# Designing a nanobody against Lachnospiraceae acyl-CoA thioesterase

The target, acyl-CoA thioesterase from Lachnospiraceae: MAEDRFGGKYKTVQDSYTECTHCVLSSDINGTGRLFGGRMMEMMDQAAGICAMRHCGGPVTTAAVDNLQFKRGASINDIVVAVGHITYVGNKSMEIRVDVYVEDLKSGMRYVMNRAYFTEVATDSQGNPISVPYGLKLETEAQKAEWEGALQRKEMAKQRRKAGY

The starting nanobody, numbered sequentially along its chain: QVQLQESGGGLVQAGGSLRLSCAVSGSIFSLNVMGWYRQAPGKQREFVASIKSTGIIYYRDSVKGRFTISRDNAKNTVYLQMNSLKPEDTAVYYCNAFQIDYPEDDDPYVYWGQGTQVTVSS

The predicted pose of the binder on its target:
């Protein structure tokens, strides 16, 4: 009987769930008065990194990002929330879905701005990739569907790489 | 096969500047992350700076504001501009890169250069 490579060590999706809240500052704004796309990517990378670190208990680095279509922008003084949750655990990598919202301060309602999937690699303190020490416990049908989506994204990324993208 | 070659190290007085270069050969596609680490005698290798293919940059706190990492995709080269050098910056500086290959083994490819010595005299 093959051993479970995680030795029974598993974490839930909720265990690493991450929210990062930002107020859009004047330094974050492009010439049209909207949140600068590069700044938004930094916010998303931070949320993905924290989420991955919580899952693996150590340092990570972002190796890839798969973007979805941009839905709306944000302006100065808007509240932007980047929400990360883990969708997949591989050998030395994890996939984190990051959703970005603009928050309406009066209602507390959140409106989708963007979504991306981050591939995070677990590392040691010297920068070498290491095996992820915890598996992912899938507790809902939605989480199982997200795992399957991650496998599809990985296959698509392989096809793009073969084609030179 | 990917190979990394550092250059630009040397001896410099405190307060001086150096520019390290890391030339990448053998890569047929973009490397996901490139960066610099350093190792002083008797210490473990430590992170200095990284630049991701997305343009996102991170620095070790002790070098932020003094060092600048940049990437020239046309030359397939990563640079580390080091200003206001201090004796504690003395170390061998290593270039590194990550590449993930999906989906066969989910193991990243990690590449390291051989290092270049930076010595900052007081």
């Amino acid at each position: 009987m093959a051993e479970d490579r995680f030795g029974g060590k598993y974490k839930t999706v909720q265990d690493s769930y991450t929210e990062c809240t930002h107020c859009v500052l004047s330094s974050d704004i492009n010439g049209t008065g909207r949140l600068f796309g590069g700044r938004m990517m930094e916010m998303m990378d931070q949320a993905a990194g924290i989420c991955a670190m919580r899952h693996c208990g150590g340092p990570v680095t972002t190796a890839a990002v798969d973007n979805l279509q941009f839905k709306r922008g944000a302006s100065i003084n808007d509240i932007v929330v980047a929400v990360g949750h883990i969708t997949y655990v591989g050998n030395k990598s994890m996939e984190i879905r990051v959703d970005v919202y603009v928050e309406d301060l009066k209602s507390g309602m959140r409106y989708v701005m963007n979504r991306a999937y981050f591939t995070e690699v677990a590392t040691d303190s010297q920068g070498n990739p290491i095996s992820v020490p915890y598996g992912l416990k899938l507790e809902t049908e939605a989480q199982k569907a997200e795992w399957e989506g991650a496998l599809q994204r990985k296959e698509m990324a392989k096809q793009r790489r073969k084609a030179g993208y | 096969q990917v190979q990394l070659q550092e250059s630009g190290g040397g001896l410099v007085q405190a307060g001086g500047s150096l520019r390290l270069s890391c030339a990448v050969s053998g890569s047929i596609f973009s490397l996901n992350v490139m960066g610099w680490y350093r190792q002083a005698p008797g210490k473990q290798r430590e992170f200095v700076a990284s630049i991701k293919s997305t343009g996102i940059i991170y620095y070790r706190d002790s070098v932020k504001g003094r060092f600048t990492i940049s990437r020239d995709n046309a030359k397939n080269t990563v640079y580390l501009q080091m200003n206001s050098l201090k004796p504690e910056d003395t170390a061998v500086y290593y270039c590194n890169a990550f590449q993930i290959d999906y989906p066969e083994d989910d193991d990243p490819y990690v590449y390291w250069g051989q290092g270049t010595q930076v010595t900052v005299s007081s």

All structures and effects described here come from computational prediction, not measurement, and real binding may differ.

## CDR3 and its surroundings

Q: Binder D106 hydrogen-bonds to target N91 and S93 and pairs with target K154, while binder P108 rests against target K92, V121 and P129. Following D106Y and P108Y, how does binding compare with the start?

A: It is predicted to be worse. No reliable pose emerges, but the tyrosines may be too bulky, and a salt bridge is sacrificed.

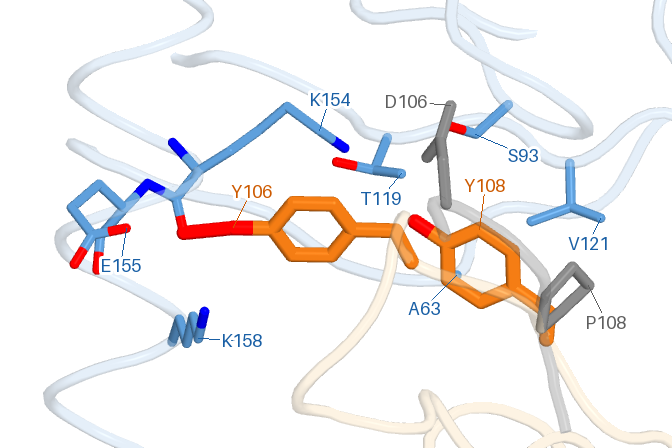
D106Y and P108Y (old side chains gray, new orange) near target S93, V121 and K154 (blue). The close-ups each come from a single predicted structure, whose polar contacts are dashed; only those that persist from model to model count as bonds in the text.

Q: Binder T54 touches target V65, Y58 hydrogen-bonds to target D45, and D101 pairs with target R161. Do T54N, Y58V, D101N and P108R together make a gain-of-binding variant?

A: No, predicted binding falls sharply. The binder finds no dependable placement, and no single substitution can be blamed.

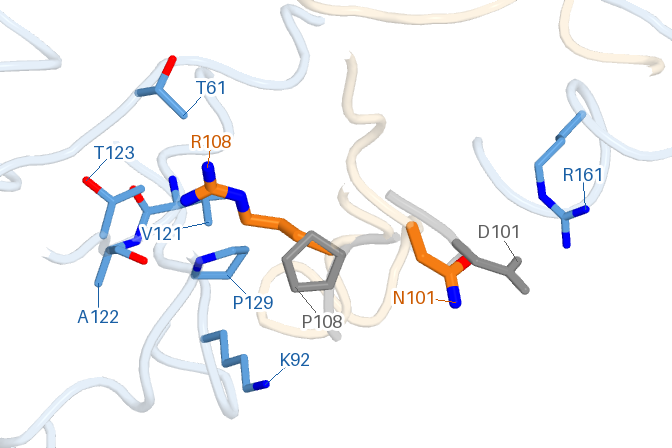
D101N and P108R, laid onto the earlier pose, near target K92, V121 and R161.

Q: Binder Y102 contacts target T119, K154 and A157, and binder D107 hydrogen-bonds to target N91. Is the effect of Y102I with D107S on affinity positive, negative or null?

A: Roughly null, as modelled, so the start remains the running best. I102 retains target K154, and S107 only grazes the target. A new hydrogen bond from the binder's D105 backbone to target N91 may compensate.

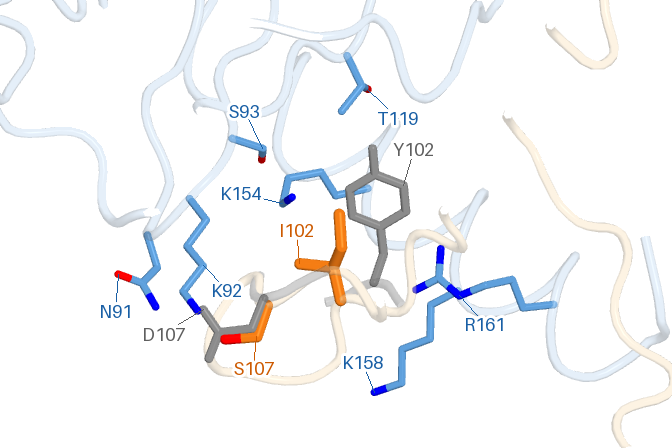
Y102I and D107S near target N91, T119 and K154.

Q: Binder F98 lies against target T61, T123 and P129, while binder D105 brushes target N91. Is F98L with D105G a gain or a loss?

A: Seemingly a large gain in predicted binding, and this becomes the running best. L98 meets target V121, while G105 makes no lasting contact. Leucine may fit more easily, or glycine may relax the loop; their effects cannot be separated.

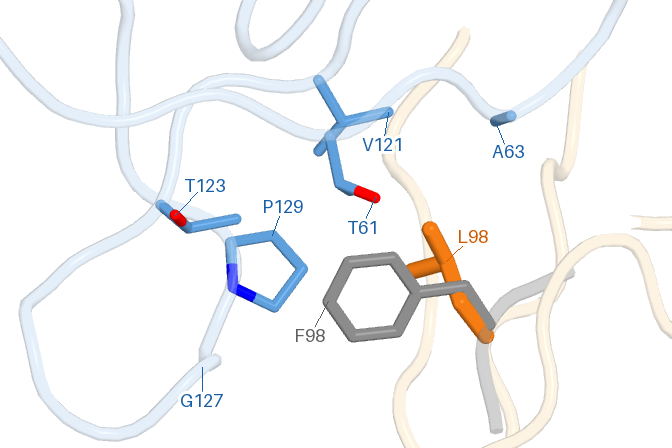
F98L near target T61, V121 and P129.

Q: Binder I100 sits against target A63 and T119. Following I100G, how does the binder compare with the running best?

A: It is expected to bind far worse, and has no convincing pose. Removing the side chain probably costs both nonpolar contact and loop rigidity.

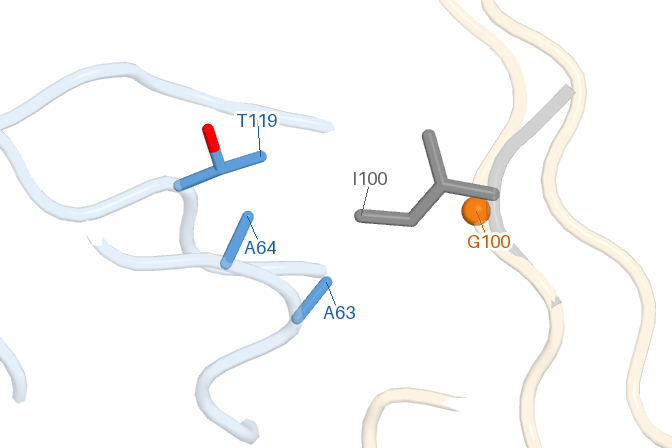
I100G near target A63, A64 and T119.

Q: Binder P103 only skims target R161. Should P103E be considered a gain-of-binding variant?

A: No, it loses predicted binding, although E103 forms salt bridges with target K158 and K162. Binder D107 loses contact with target K92, but the contacts do not clearly explain the result.

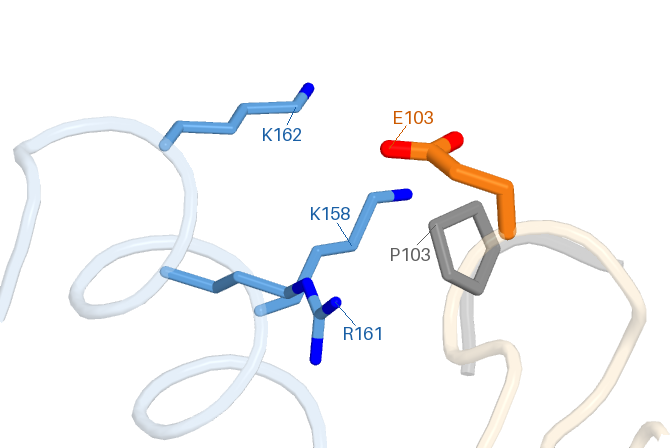
P103E near target K158, R161 and K162.

## The binder loops over the target's strands

Q: Binder S30 has no stable partner, K52 touches target T62, I100 meets target A63 and T119, and binder P108 covers target K92, V121 and P129. Is the combined effect of S30R, K52L, I100V and P108V positive, negative or null?

A: Positive in the prediction, and all four carry forward. L52 spreads across target T62, A63 and A64, while binder V108 keeps proline's partners. Target R161 hydrogen-bonds to the binder's V100 backbone and brushes its R30. Leucine plausibly suits those small, uncharged strand residues better than lysine, though its share is not isolated.

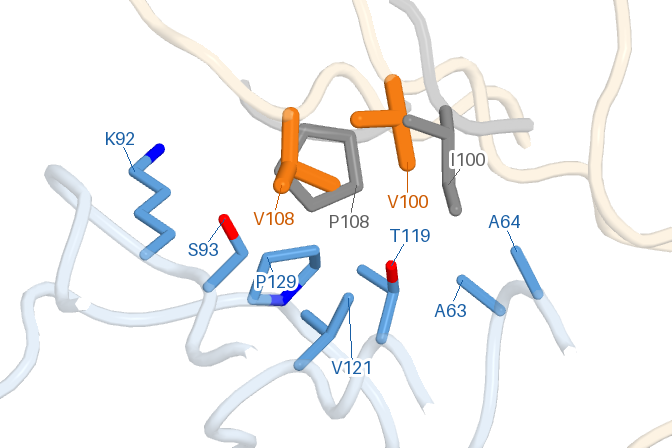
P108V and I100V near target A63, K92, V121 and P129.

Q: Binder F29 grazes target R161 and G164, binder N96 grazes target G127, and binder E104 has no regular contact. Binder D107 now hydrogen-bonds to the backbone of target N91, K92 and S93. Would you call F29I, N96D, E104Y and D107Q a gain or a loss?

A: Seemingly a heavy loss of computed binding, with no trustworthy pose. Disturbing the aspartate's hydrogen bonds is one possible cause.

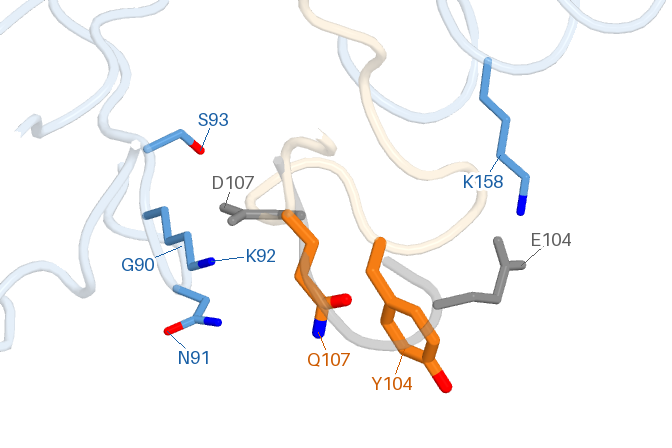
D107Q and E104Y, laid onto the earlier pose, near target N91, K92, S93 and K158.

Q: Binder F29 and the V100 backbone meet target R161, while binder V108 and V110 both lean on target P129. Following F29M, V100L, V108E and V110N, how does binding compare with the running best?

A: It is predicted to be much worse. The pose is uncertain, but replacing two valines with polar residues may spoil a nonpolar patch.

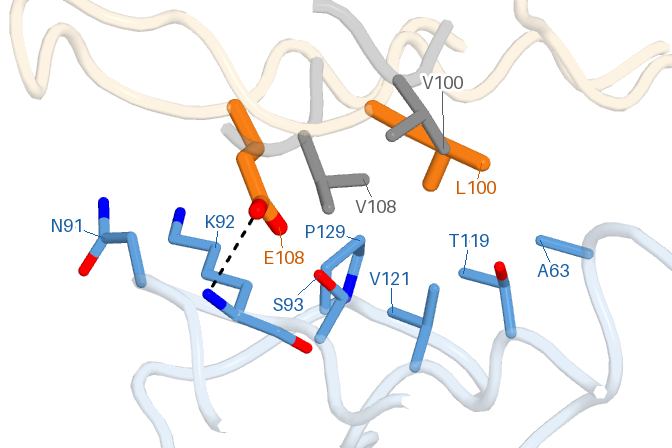
V108E and V100L near target A63, V121 and P129.

Q: Binder R30 lightly touches target R161, and binder L98 now rests on target P129. Does R30L with L98K count as a gain-of-binding variant?

A: No, modelled binding drops steeply. The binder adopts a different pose, with L30 skimming target T62 and A63, and its K98 skimming target G127 and N128. A charge at a nonpolar contact is a plausible cause, though R30L may contribute.

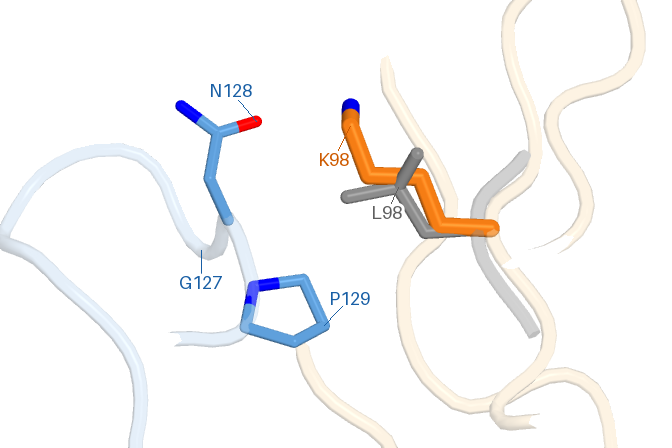
L98K near target G127, N128 and P129, with the old binder laid onto the new pose.

## The CDR1 and CDR2 side

Q: Binder L52 covers target T62, A63 and A64. Is the effect of L52D on affinity positive, negative or null?

A: Negative, as predicted. Of those partners D52 keeps only T62, and it sits close to target D45. Repulsion between the acids and reduced nonpolar contact probably both count.

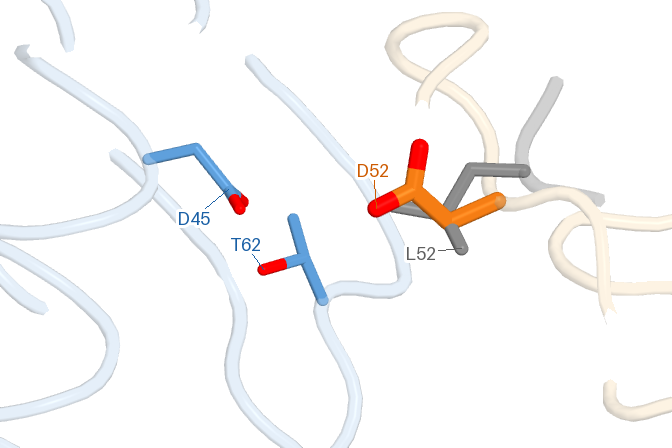
L52D near target D45 and T62, with the old binder laid onto the new pose.

Q: Binder N32 brushes target A63 and R161, while binder I56 nestles against target M41 and V65. In your view, is N32H with I56N a gain or a loss?

A: Seemingly neither; predicted binding is a wash, and the running best stands. H32 hydrogen-bonds to target R161, while N56 keeps only faint contact with isoleucine's partners. The two effects may cancel.

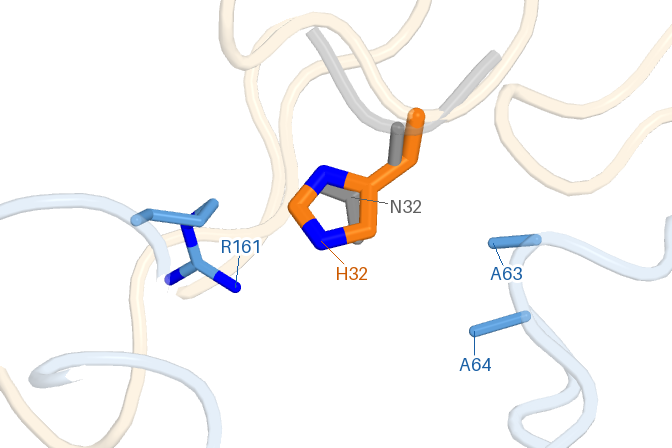
N32H near target A63, A64 and R161.

Q: Binder F29 skims target R161 and G164, while binder Y58 hydrogen-bonds to target D45 and touches target T62. Following F29S and Y58L, how does the binder compare with the running best?

A: It is expected to bind comparably, and neither substitution is kept. S29 has no lasting contact, while L58 retains both of tyrosine's partners without the hydrogen bond, suggesting that this bond is dispensable.

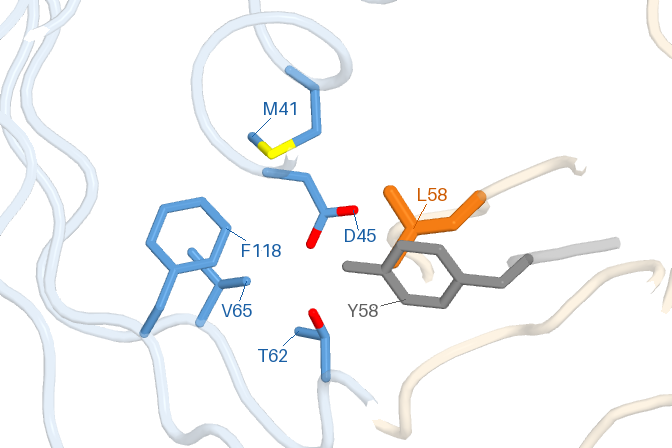
Y58L near target M41, D45 and T62.

## CDR3 along the target's loops and basic helix

Q: Binder D107 hydrogen-bonds to the backbone of target N91, K92 and S93, and to that serine's side chain. Should D107L be considered a gain-of-binding variant?

A: No, the predicted loss is large. L107 makes no stable contact, and new hydrogen bonds from binder G105 and D106 apparently cannot compensate. Leucine's side chain cannot hydrogen-bond, and the earlier tolerance of serine, in another background, suggests that a small polar residue suits this position.

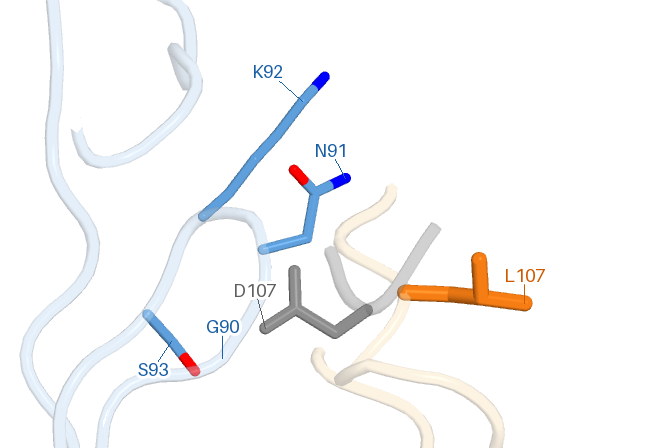
D107L near target G90, N91, K92 and S93.

Q: Binder P103 now just reaches target K158. Is the effect of P103D on affinity positive, negative or null?

A: Positive, as computed, making this the running best. D103 forms a salt bridge with target K158, and binder R30 and N32 gain hydrogen bonds to target R161, though binder D107 lets go of target N91. Glutamate also reaches K158 in its earlier variant yet fares worse, so charge alone is insufficient. The shorter side chain or the changed background may matter.

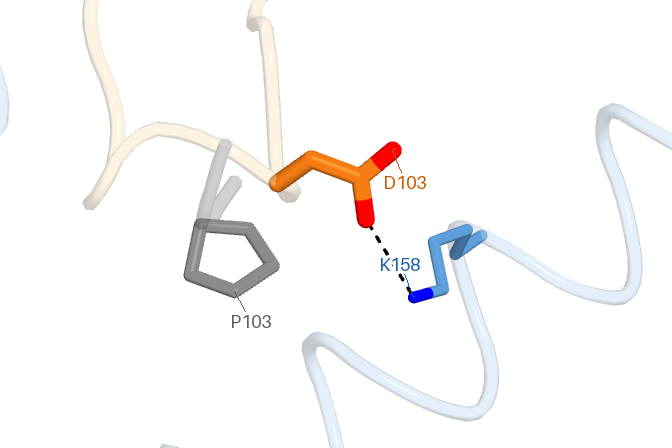
P103D beside target K158.

Q: Binder N96 grazes target G127, and binder V110 sits on target P129. Would you judge N96E with V110H a gain or a loss?

A: Seemingly a loss of predicted affinity. E96 remains marginal, H110 contacts target N128 and P129, and binder R45 loses its backbone hydrogen bond to target Q126. The larger side chains may nudge the framework away from this loop.

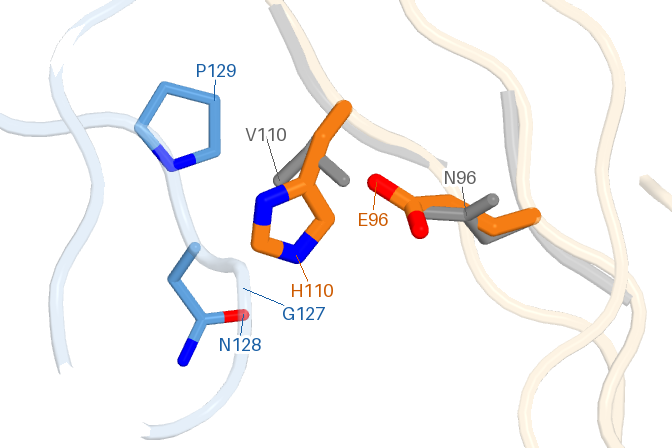
V110H and N96E near target G127, N128 and P129.

Q: The backbones of binder R30 and V100 hydrogen-bond to target R161, which binder Q99 brushes. Binder V108 covers target K92, V121 and P129. Following R30E, Q99W, V100W and V108A, how does binding compare with the running best?

A: It is modelled as worse. W99 lies against target R161, W100 reaches target A64, S93, T119 and K154, and binder A108 keeps valine's partners. However, E30 disengages and binder L98 loses target P129. The tryptophans may add contacts at the expense of the surrounding fit, though none of the four is isolated.

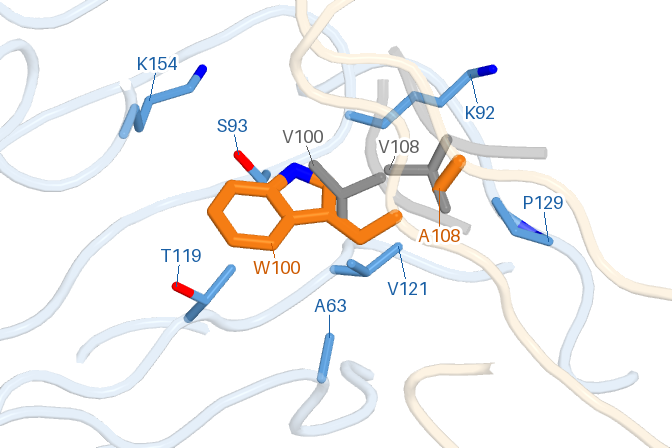
V100W and V108A near target S93, T119, V121 and K154.

## The whole interface

The best design carries S30R, K52L, F98L, I100V, P103D, D105G and P108V, and is predicted to bind far better than the start.

Its sequence: QVQLQESGGGLVQAGGSLRLSCAVSGSIFRLNVMGWYRQAPGKQREFVASILSTGIIYYRDSVKGRFTISRDNAKNTVYLQMNSLKPEDTAVYYCNALQVDYDEGDDVYVYWGQGTQVTVSS

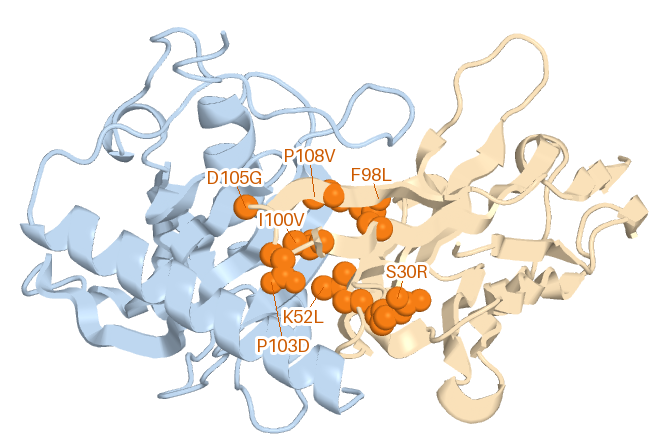
The final complex, with the target pale blue, the binder pale orange and the side chains that differ from the start as orange spheres.

The predictions favor moderately sized nonpolar side chains over the target's strands and nearby proline: binder L52 on target T62 to A64, and binder L98, V108 and V110 around target P129. Binder position 100 accommodates isoleucine or valine. Several of these preferences rest on grouped substitutions and remain tentative.

Near the target's lysines, the predictions favor short acids. Binder D103 pairs with target K158, D106 with target K154, and D107 with target K92, while binder R30, N32 and V100 hydrogen-bond to target R161.

They disfavor glycine at binder position 100, aspartate at 52 and leucine at 107. Less certainly, they discourage glutamate at 103, lysine at 98, and bulky or charged residues at 108.